User: I have a target, the STAS domain-containing protein from Planctomycetaceae, and a starting nanobody of 113 residues.
Target sequence: MARHLKIFQVEKEPPCIFVTPLGQGASFRYADLQMESNSVRTLVADQTVPLLIIDLKNMNYFGSEFIGALITLGREKKLRGGKVAICSANPNMYDVLKGMSLFKLWPYFESRDEAIAGLSGESA
Starting nanobody: QVQLQESGGGLVQAGGSLRLSCAASGNRRDLLIMGWYRQAPGKEREFVAAIVLTSMTYYADSVKGRFTISRDNAKNTVYLQMNSLKPEDTAVYYCASGYGKYWGQGTQVTVSS

The predicted pose of the binder on its target:
Amino acid sequence: MARHLKIFQVEKEPPCIFVTPLGQGASFRYADLQMESNSVRTLVADQTVPLLIIDLKNMNYFGSEFIGALITLGREKKLRGGKVAICSANPNMYDVLKGMSLFKLWPYFESRDEAIAGLSGESA
Amino acid sequence: QVQLQESGGGLVQAGGSLRLSCAASGNRRDLLIMGWYRQAPGKEREFVAAIVLTSMTYYADSVKGRFTISRDNAKNTVYLQMNSLKPEDTAVYYCASGYGKYWGQGTQVTVSS
């Protein structure tokens, strides 16, 4: 099931749930971020989709509250025994997120396919 | 283009077993995750089991402990071993790949009480 929110796109394709931030220059209010993050947390808690893939393909900018939201989603999945990966950041965003040590929490991959293979421990 | 062909369905008594096969062809990326779904008459299609490559497997709660998914990458074939079958397992079983993009035609499984 794919869900269209203002800030996040969510697609459930068992065993995967894909969360794609929609940050293409669009501004959003902090209250909207908190509300959507809570809705997405409920979707991420679904144990029938144990693989959370955070797909940054559309992400061009973010604030610290946004990174906090991503960390919360990943921890929600990990609390339920799932696995988390991040993928598809453009080079500028990759450097920022690496500098913030996000990839020390969850592994990074170049694509959805590589993330899924990496979480399985096999090459794609 | 992905092609998926299910086989192995049939009629079986409750408590019995069946083994479904899904022969697949297509590019490797579209076959990374393969799985089984089922649809009973008047109900929505539901997830049964999935395998990532050859090792990482996932099951719906309703089939855990009774069904086993496995995969032979050399033959591009995915199997669903269904044991301890119940009448509520009666459905058309579909093989799927490509994150739900590609589906087989389905194979009927009927479990009589």
């Amino acid at each position: 099931m794919a869900r269209h929110l203002k800030i996040f796109q969510v697609e459930k394709e068992p065993p995967c749930i894909f969360v794609t931030p929609l940050g293409q220059g669009a501004s959003f209010r902090y209250a909207d971020l908190q509300m959507e993050s809570n809705s997405v947390r409920t979707l991420v808690a679904d144990q029938t989709v144990p693989l959370l893939i955070i797909d940054l393909k559309n992400m061009n900018y973010f604030g610290s509250e946004f990174i906090g939201a991503l960390i919360t989603l990943g921890r929600e999945k990990k609390l339920r025994g799932g696995k988390v990966a991040i993928c598809s950041a453009n080079p500028n965003m990759y450097d920022v997120l690496k500098g913030m040590s996000l990839f020390k929490l969850w592994p990074y991959f170049e694509s959805r396919d590589e993330a899924i293979a990496g979480l399985s421990g096999e090459s794609a | 283009q992905v092609q998926l062909q299910e086989s192995g369905g049939g009629l079986v008594q409750a408590g019995g077993s069946l083994r479904l096969s899904c022969a697949a062809s297509g590019n490797r990326r579209d076959l990374l995750i393969m799985g089984w779904y089922r649809q009973a008459p008047g109900k929505e299609r539901e997830f049964v089991a999935a395998i990532v490559l050859t090792s990482m497997t996932y099951y719906a709660d309703s089939v855990k402990g009774r069904f086993t998914i496995s995969r032979d990458n050399a033959k591009n074939t995915v199997y669903l071993q269904m044991n301890s079958l119940k009448p509520e397992d009666t459905a058309v079983y579909y093989c799927a790949s490509g994150y739900g993009k590609y589906w087989g035609q389905g194979t009927q499984v009927t479990v009589s009480s």
How does the starting design sit?

Reply: All three CDRs take part. In CDR1, Leu32 lies against the target's Asp113, and Ile33 against Pro15 and Ile116. In CDR2, Ala50 meets Pro15, Val52 meets Ile116 and Ser120, and Leu53 meets Ala117 and Glu122. Thr54 and Ser55 both hydrogen-bond to Glu122, while Met56 reaches Leu51, Leu119 and Ser120, and Tyr58 covers Pro15, Pro50 and Leu51. From CDR3, Tyr99 touches Glu13, Phe18 and Ile116 and hydrogen-bonds to Asp113. Framework Phe47 leans on Pro14. Numbering runs sequentially along each chain, not by an antibody scheme. Structures and outcomes here are all computed, not measured, so real binding remains unknown.

User: Does combining Arg28 to Thr, Leu53 to His and Tyr99 to Lys compromise recognition of the target?

Reply: Yes, recognition is predicted to be badly compromised, and the incumbent stays. The model finds no reliable placement for this variant. Arg28 had only a marginal contact with Ala124, but Leu53 and Tyr99 lose established ones. Lysine gives up the aromatic ring that met Phe18 and Ile116, a possible factor, though the three mutations can't be separated.

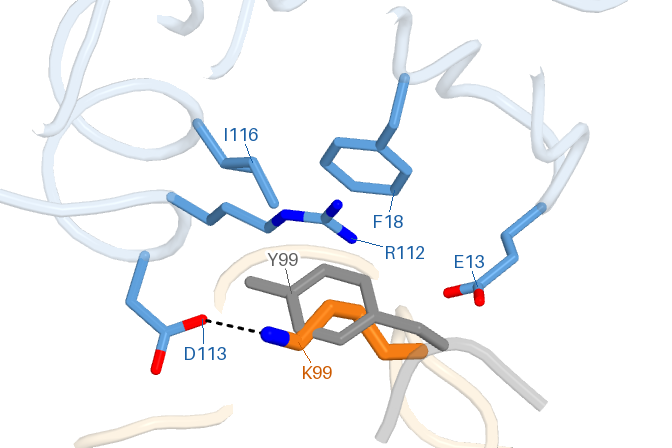
Tyr99 to Lys, old side chain gray and new one orange, with the target's Glu13, Phe18, Arg112, Asp113 and Ile116 in blue. Throughout, dashed lines are the polar contacts of just the one model drawn; the text counts only contacts that most of the models share.

User: State how the Gly100 to Lys substitution alters the interaction between the binder and the target.

Reply: The interaction is predicted to be greatly diminished, so the incumbent is unchanged. Gly100, in CDR3, only grazes the target's Glu13. Lysine could in principle attract that glutamate, yet no dependable pose emerges. Perhaps the long side chain has no room where glycine had none at all.

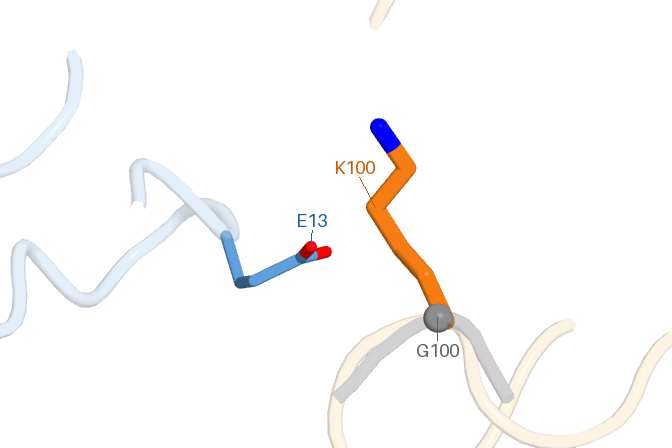
Gly100 to Lys, laid onto the earlier design's pose, near the target's Glu13.

User: Statement: Leu32 to Ala, Ile33 to Pro and Tyr99 to Leu together would impair recognition of the target. True?

Reply: True, recognition would be heavily impaired, by prediction, and the incumbent holds. Before the change, Leu32 touches Asp113, Ile33 touches Pro15 and Ile116, and Tyr99 spans Glu13, Phe18 and Ile116. Afterwards the docking is unresolved. Proline's rigidity may disturb CDR1, but this variant doesn't isolate any one mutation.

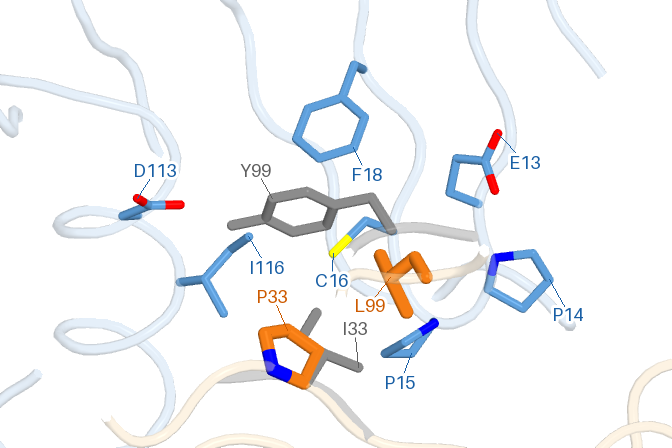
Tyr99 to Leu and Ile33 to Pro, laid onto the earlier design's pose, with target residues Glu13, Pro14, Pro15, Cys16, Phe18, Asp113 and Ile116.

User: What is the net effect on binding when the incumbent is altered to give the Ile33 to Trp, Tyr58 to Val variant?

Reply: A large net loss in predicted binding; the incumbent stays. Ile33 rests on Pro15 and Ile116, and Tyr58 on Pro15, Pro50 and Leu51. With both replaced, the model can't settle on a binding mode. One swap adds bulk and the other removes it, so either could upset the fit around Pro15.

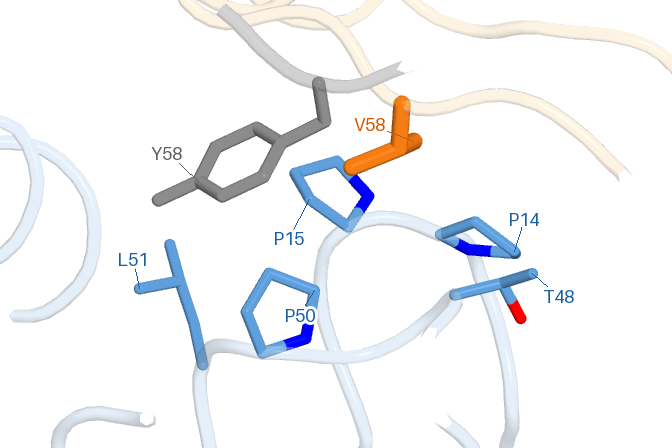
Tyr58 to Val, with the target's Pro14, Pro15, Thr48, Pro50 and Leu51.

User: Any binding benefit from Ser55 to Thr with Tyr58 to Pro?

Reply: Yes, a predicted benefit, and this variant becomes the incumbent. The pose shifts. Residue 55 gives up its hydrogen bonds to Glu122, and Pro58 now sits on Thr48 and Pro50. Arg29 gains Ala117, while Leu32 trades Asp113 for Ser120 and Glu122. The new contacts may outweigh the lost ones, but credit can't be divided between the two mutations.

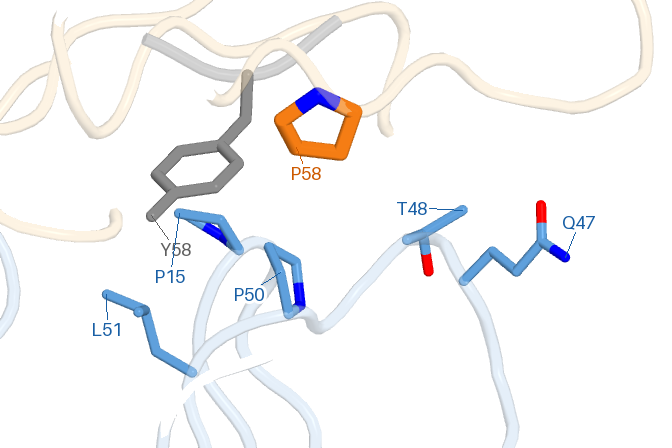
Tyr58 to Pro, with the target's Pro15, Gln47, Thr48, Pro50 and Leu51.

User: Does Ala50 to Val compromise recognition of the target?

Reply: Yes, recognition is predicted to be severely compromised, and the incumbent remains. Ala50, in CDR2, nestles against Pro15. Valine is just as nonpolar but larger, and the predicted complex loses its definition. Tight space beside Pro15 is a plausible reason.

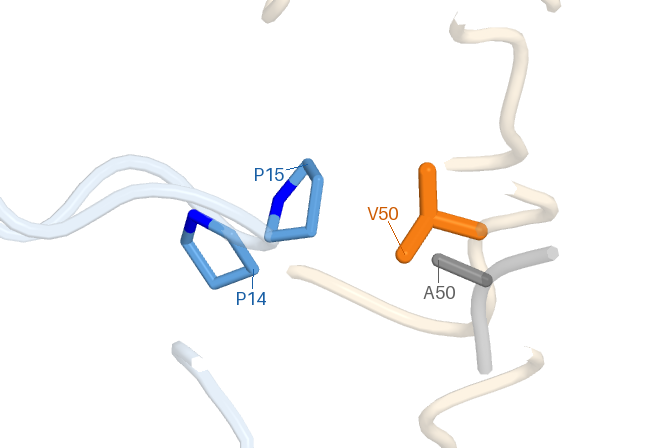
Ala50 to Val, with the target's Pro14 and Pro15.

User: State how the Thr54 to Asp substitution alters the interaction between the binder and the target.

Reply: The interaction is predicted to be enhanced, so Asp54 is carried forward in a new incumbent. In the shifted pose, this CDR2 position has no lasting target contact with either residue. The contacts therefore don't explain the gain.

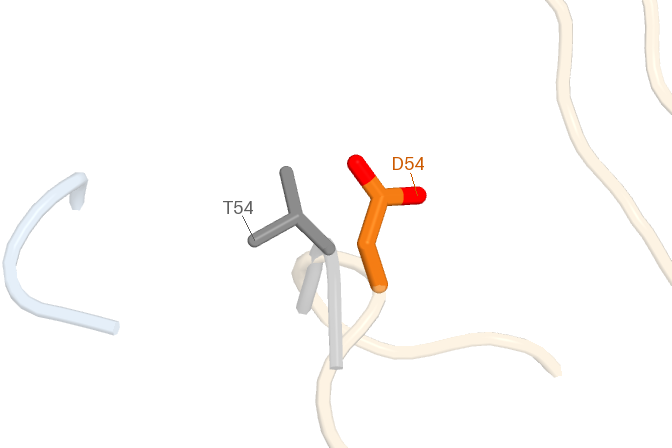
Thr54 to Asp, with no target residue close enough to be drawn.

User: Statement: Met56 to Ile, Pro58 to Ala and Tyr99 to Leu together would impair recognition of the target. True?

Reply: True, recognition would be impaired, according to the prediction, and the incumbent stays. The mutated positions keep much of their contact: Ile56 still meets Pro50 and Lys83 and adds Leu51, Ala58 adds Pro15, and Leu99 keeps Phe18 but swaps Cys16 and Ile116 for Glu13. Elsewhere, Arg29 loses its salt bridge with Glu114 and its contact with Ala117. Losing that charge pairing may matter, whichever mutation causes it.

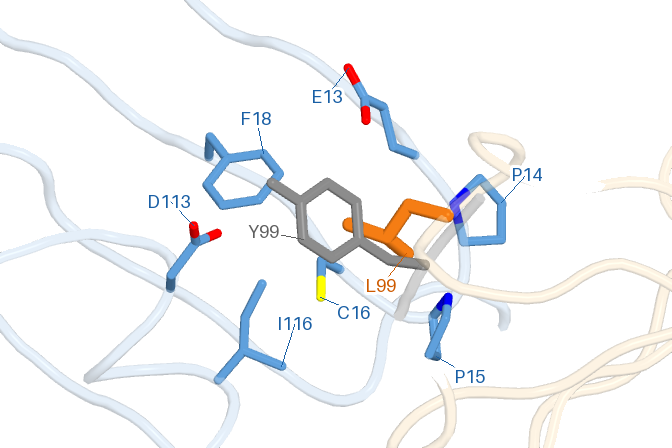
Tyr99 to Leu, with the target's Glu13, Pro14, Pro15, Cys16, Phe18, Asp113 and Ile116.

User: What is the net effect on binding when the incumbent is altered to give the Val52 to Thr, Thr55 to Gly, Tyr99 to Leu variant?

Reply: A net gain in predicted binding, and all three mutations enter the new incumbent. Residue 52 moves from Pro15 and Leu51 to Ser120, residue 55 stays without a steady contact, and Leu99 keeps Tyr99's neighbors Cys16, Phe18 and Ile116. Arg29 also gains a salt bridge with Glu122, which may contribute. Which mutation drives the gain is unresolved.

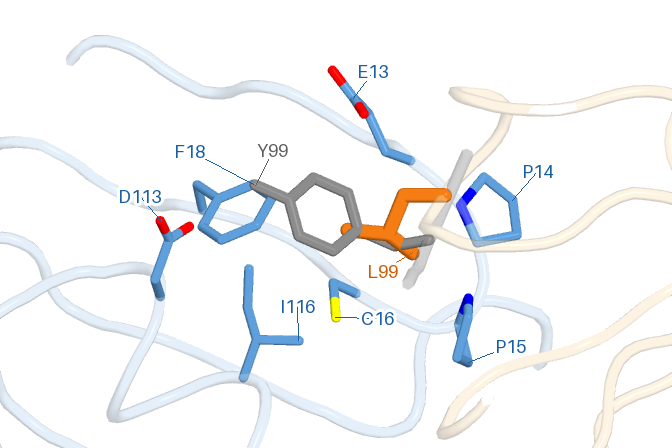
Tyr99 to Leu in this variant, with the target's Glu13, Pro14, Pro15, Cys16, Phe18, Asp113 and Ile116.

User: Any binding benefit from Arg29 to Glu?

Reply: None. It's a predicted liability, and the incumbent stays. Arg29, in CDR1, forms salt bridges with the target's Glu114 and Glu122 and also touches Ala117. Glu29 keeps no steady contact, as expected when a negative charge faces two others.

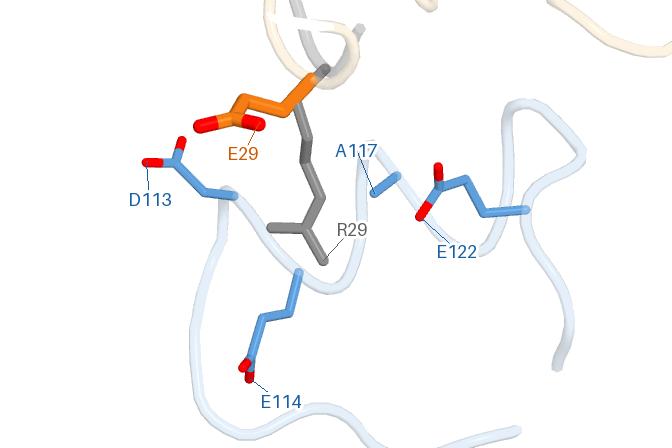
Arg29 to Glu, with the target's Asp113, Glu114, Ala117 and Glu122.

User: Does Thr52 to Ala compromise recognition of the target?

Reply: Yes, recognition is predicted to be strongly compromised, leaving the incumbent in place. Thr52 touches Ser120 from CDR2. With alanine there, the model no longer commits to a pose. Alanine is smaller than threonine or the original valine, so it may fill the site too poorly.

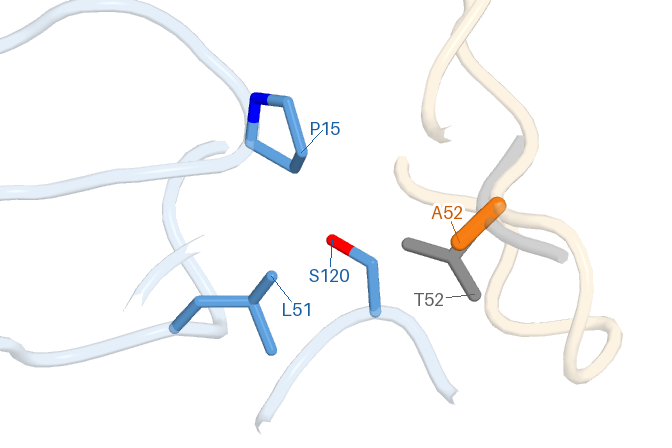
Thr52 to Ala, laid onto the earlier design's pose, with the target's Pro15, Leu51 and Ser120.

User: State how the paired Leu32 to Ile and Leu53 to Phe substitutions alter the interaction between the binder and the target.

Reply: The interaction is predicted to be diminished, and the incumbent stays. Yet Ile32 still meets Ala117 and Glu122, and residue 53 keeps its backbone-to-backbone hydrogen bond with Ser120. The only listed loss is Arg29's packing against Glu122, too little to explain the result or assign blame.

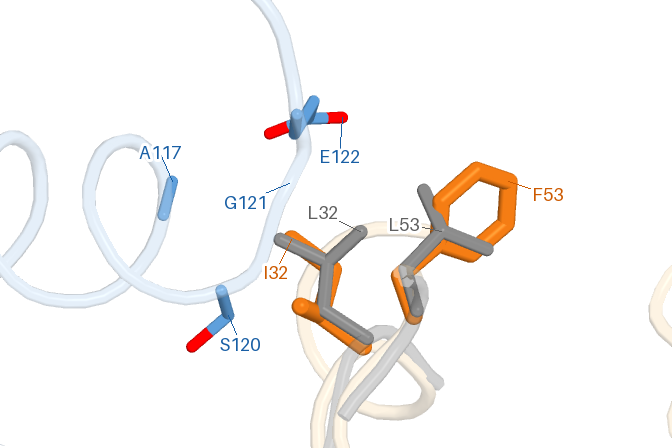
Leu32 to Ile and Leu53 to Phe, with the target's Ala117, Ser120, Gly121 and Glu122.

User: Statement: Leu53 to Arg would impair recognition of the target. True?

Reply: Not true; recognition is predicted to improve, and Arg53 joins the incumbent. The backbone hydrogen bond to Ser120 survives the change, but no new side-chain contact appears, and Asp54 even loses its own backbone bond there. The contacts leave the gain unexplained; a positive charge in the neighborhood of Glu122 may help.

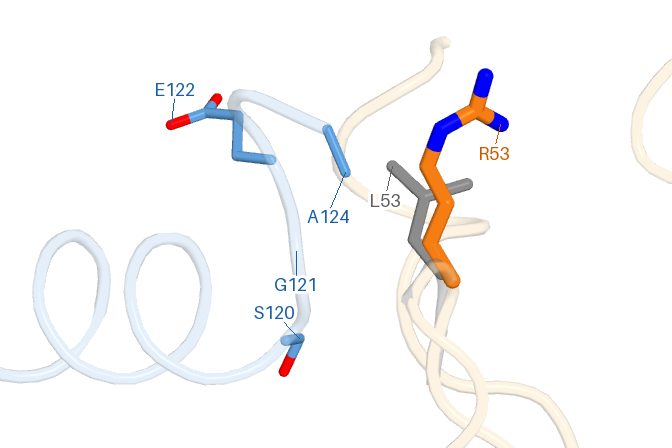
Leu53 to Arg, with the target's Ser120, Gly121, Glu122 and Ala124.

User: What is the net effect on binding when the incumbent is altered to give the Pro58 to Ala variant?

Reply: No net effect is predicted, so the incumbent keeps Pro58. Alanine retains Thr48 and Pro50 but loses Pro15. Around it, Met56 gains Gly82, while Arg29 loses Ala117 and Leu99 loses Ile116. A small nonpolar residue seems to suffice here.

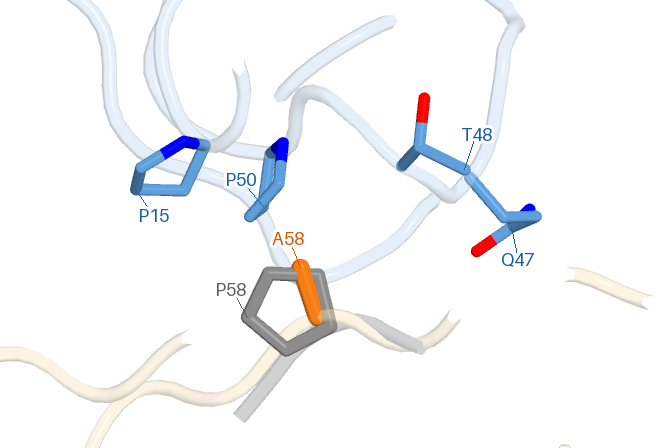
Pro58 to Ala, with the target's Pro15, Gln47, Thr48 and Pro50.

User: Any binding benefit from Arg53 to Gly, Asp54 to Thr and Leu99 to Arg together?

Reply: None. The combination is a predicted liability, and the incumbent stays. Arg99 does gain a salt bridge with Glu13 and keeps Cys16 and Phe18, but it loses Ile116. Thr54 gives up Asp54's salt bridge with Lys83, and Gly53 keeps only the backbone bond to Ser120. The exchange of charge pairs may be unfavorable overall, though no single mutation can be blamed.

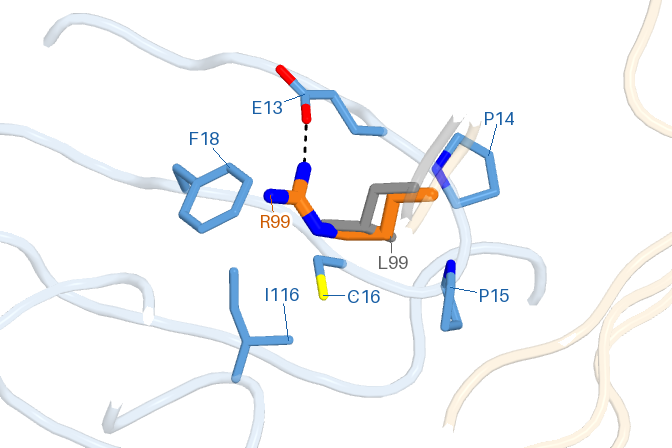
Leu99 to Arg, with the target's Glu13, Pro14, Pro15, Cys16, Phe18 and Ile116.

User: Does Met56 to Arg compromise recognition of the target?

Reply: Yes, recognition is predicted to be profoundly compromised; the incumbent is retained. Met56, in CDR2, lies across Pro50, Leu51 and Lys83. Arginine leaves the model without a trustworthy pose, probably because it puts a positive charge among nonpolar neighbors and next to a lysine.

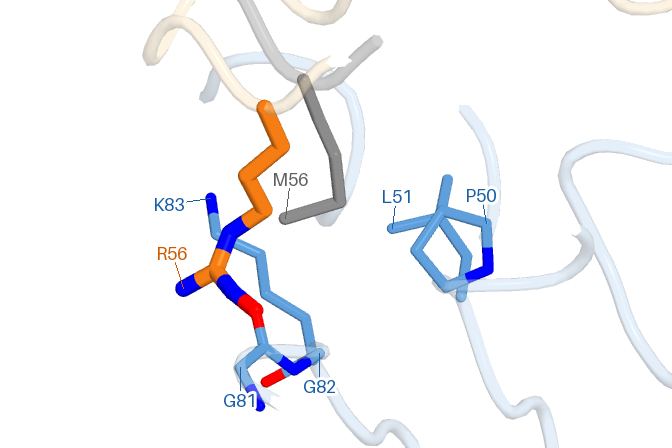
Met56 to Arg, with the target's Pro50, Leu51, Gly81, Gly82 and Lys83.

User: State how the paired Arg29 to Leu and Leu99 to Met substitutions alter the interaction between the binder and the target.

Reply: The interaction is predicted to be diminished, and the incumbent stays. Leu29 touches Glu122 but can't replace the salt bridges to Glu114 and Glu122; Arg28 recovers only the one to Glu122. Met99 keeps Cys16 and Ile116, gains Glu13 and Pro15, and loses Phe18. The lost charge pairing is a likely factor, but the mutations aren't separated.

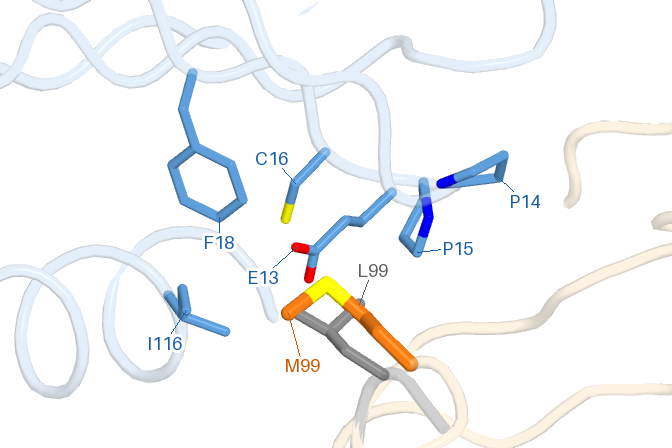
Leu99 to Met, with the target's Glu13, Pro14, Pro15, Cys16, Phe18 and Ile116.

User: Statement: Tyr59 to Phe would impair recognition of the target. True?

Reply: Not true; recognition is predicted to hold steady, and the incumbent keeps Tyr59. This CDR2 side chain has only fleeting contact with Gln47 and Thr48, and phenylalanine keeps just a trace of the latter. The missing hydroxyl appears to matter little.

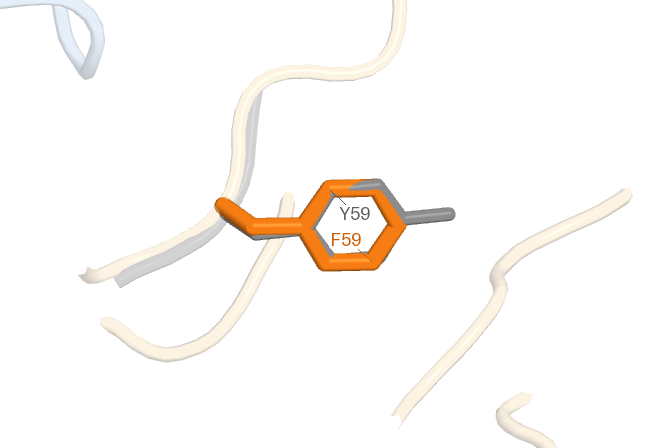
Tyr59 to Phe, with no target residue close enough to be drawn.

User: What is the net effect on binding when the incumbent is altered to give the Arg29 to Pro variant?

Reply: A large net loss in predicted binding, so the incumbent stands. Pro29 has no steady contact, so the salt bridges to Glu114 and Glu122 and the contact with Ala117 all go. Lys64 also loses its hydrogen bond to Gln47, while Asp54 gains a backbone bond to Ser120. An uncharged residue can't replace arginine's pairing with the two glutamates.

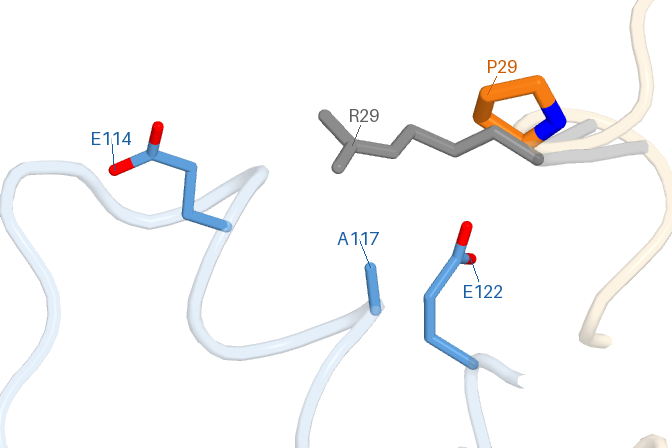
Arg29 to Pro, with the target's Glu114, Ala117 and Glu122.

User: Which design is the overall best, and how does it differ from the start?

Reply: It is the incumbent formed when Arg53 came in, predicted to be far better than the start. It carries Val52 to Thr, Leu53 to Arg, Thr54 to Asp, Ser55 to Gly, Tyr58 to Pro and Tyr99 to Leu.
Final nanobody: QVQLQESGGGLVQAGGSLRLSCAASGNRRDLLIMGWYRQAPGKEREFVAAITRDGMTPYADSVKGRFTISRDNAKNTVYLQMNSLKPEDTAVYYCASGLGKYWGQGTQVTVSS

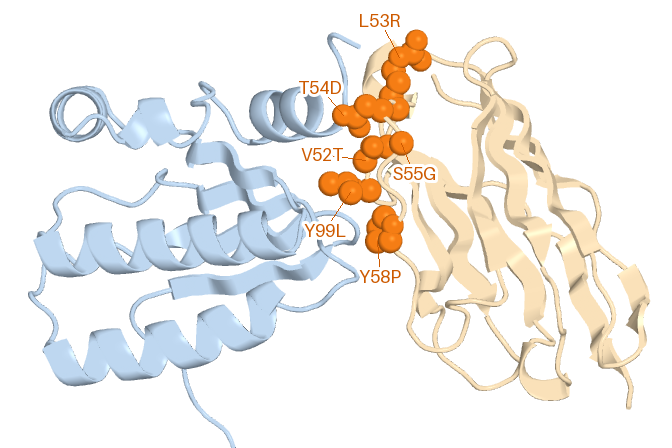
The whole final complex, target pale blue and binder pale orange, with the side chains that differ from the start as orange spheres.

User: So what does this target want from a binder?

Reply: The predictions favor a positive charge at position 29, facing Glu114 and Glu122; glutamate and proline there both do worse, as does leucine in a paired variant. At 56 they favor a nonpolar side chain against Pro50 and Leu51, and arginine is strongly disfavored. Position 50 favors alanine over bulkier valine beside Pro15, position 52 favors threonine over smaller alanine near Ser120, and position 100 favors glycine over lysine.

At 53, arginine is favored over leucine, and at 54, aspartate over threonine; in the final model Asp54 pairs with Lys83. Proline and alanine look interchangeable at 58, and tyrosine and phenylalanine at 59.

Other lessons are looser. Leu99 suits the pocket of Cys16, Phe18 and Ile116, but it appears in losing combinations as well as a winning one, while lysine and arginine there appear only in losing ones. Replacements at Leu32 and Ile33 also come only in losing combinations, so keeping both is the cautious choice. Above all, the predictions advise against reversing the charge facing the glutamates, placing a positive charge beside Lys83, or adding bulk next to Pro15 at position 50.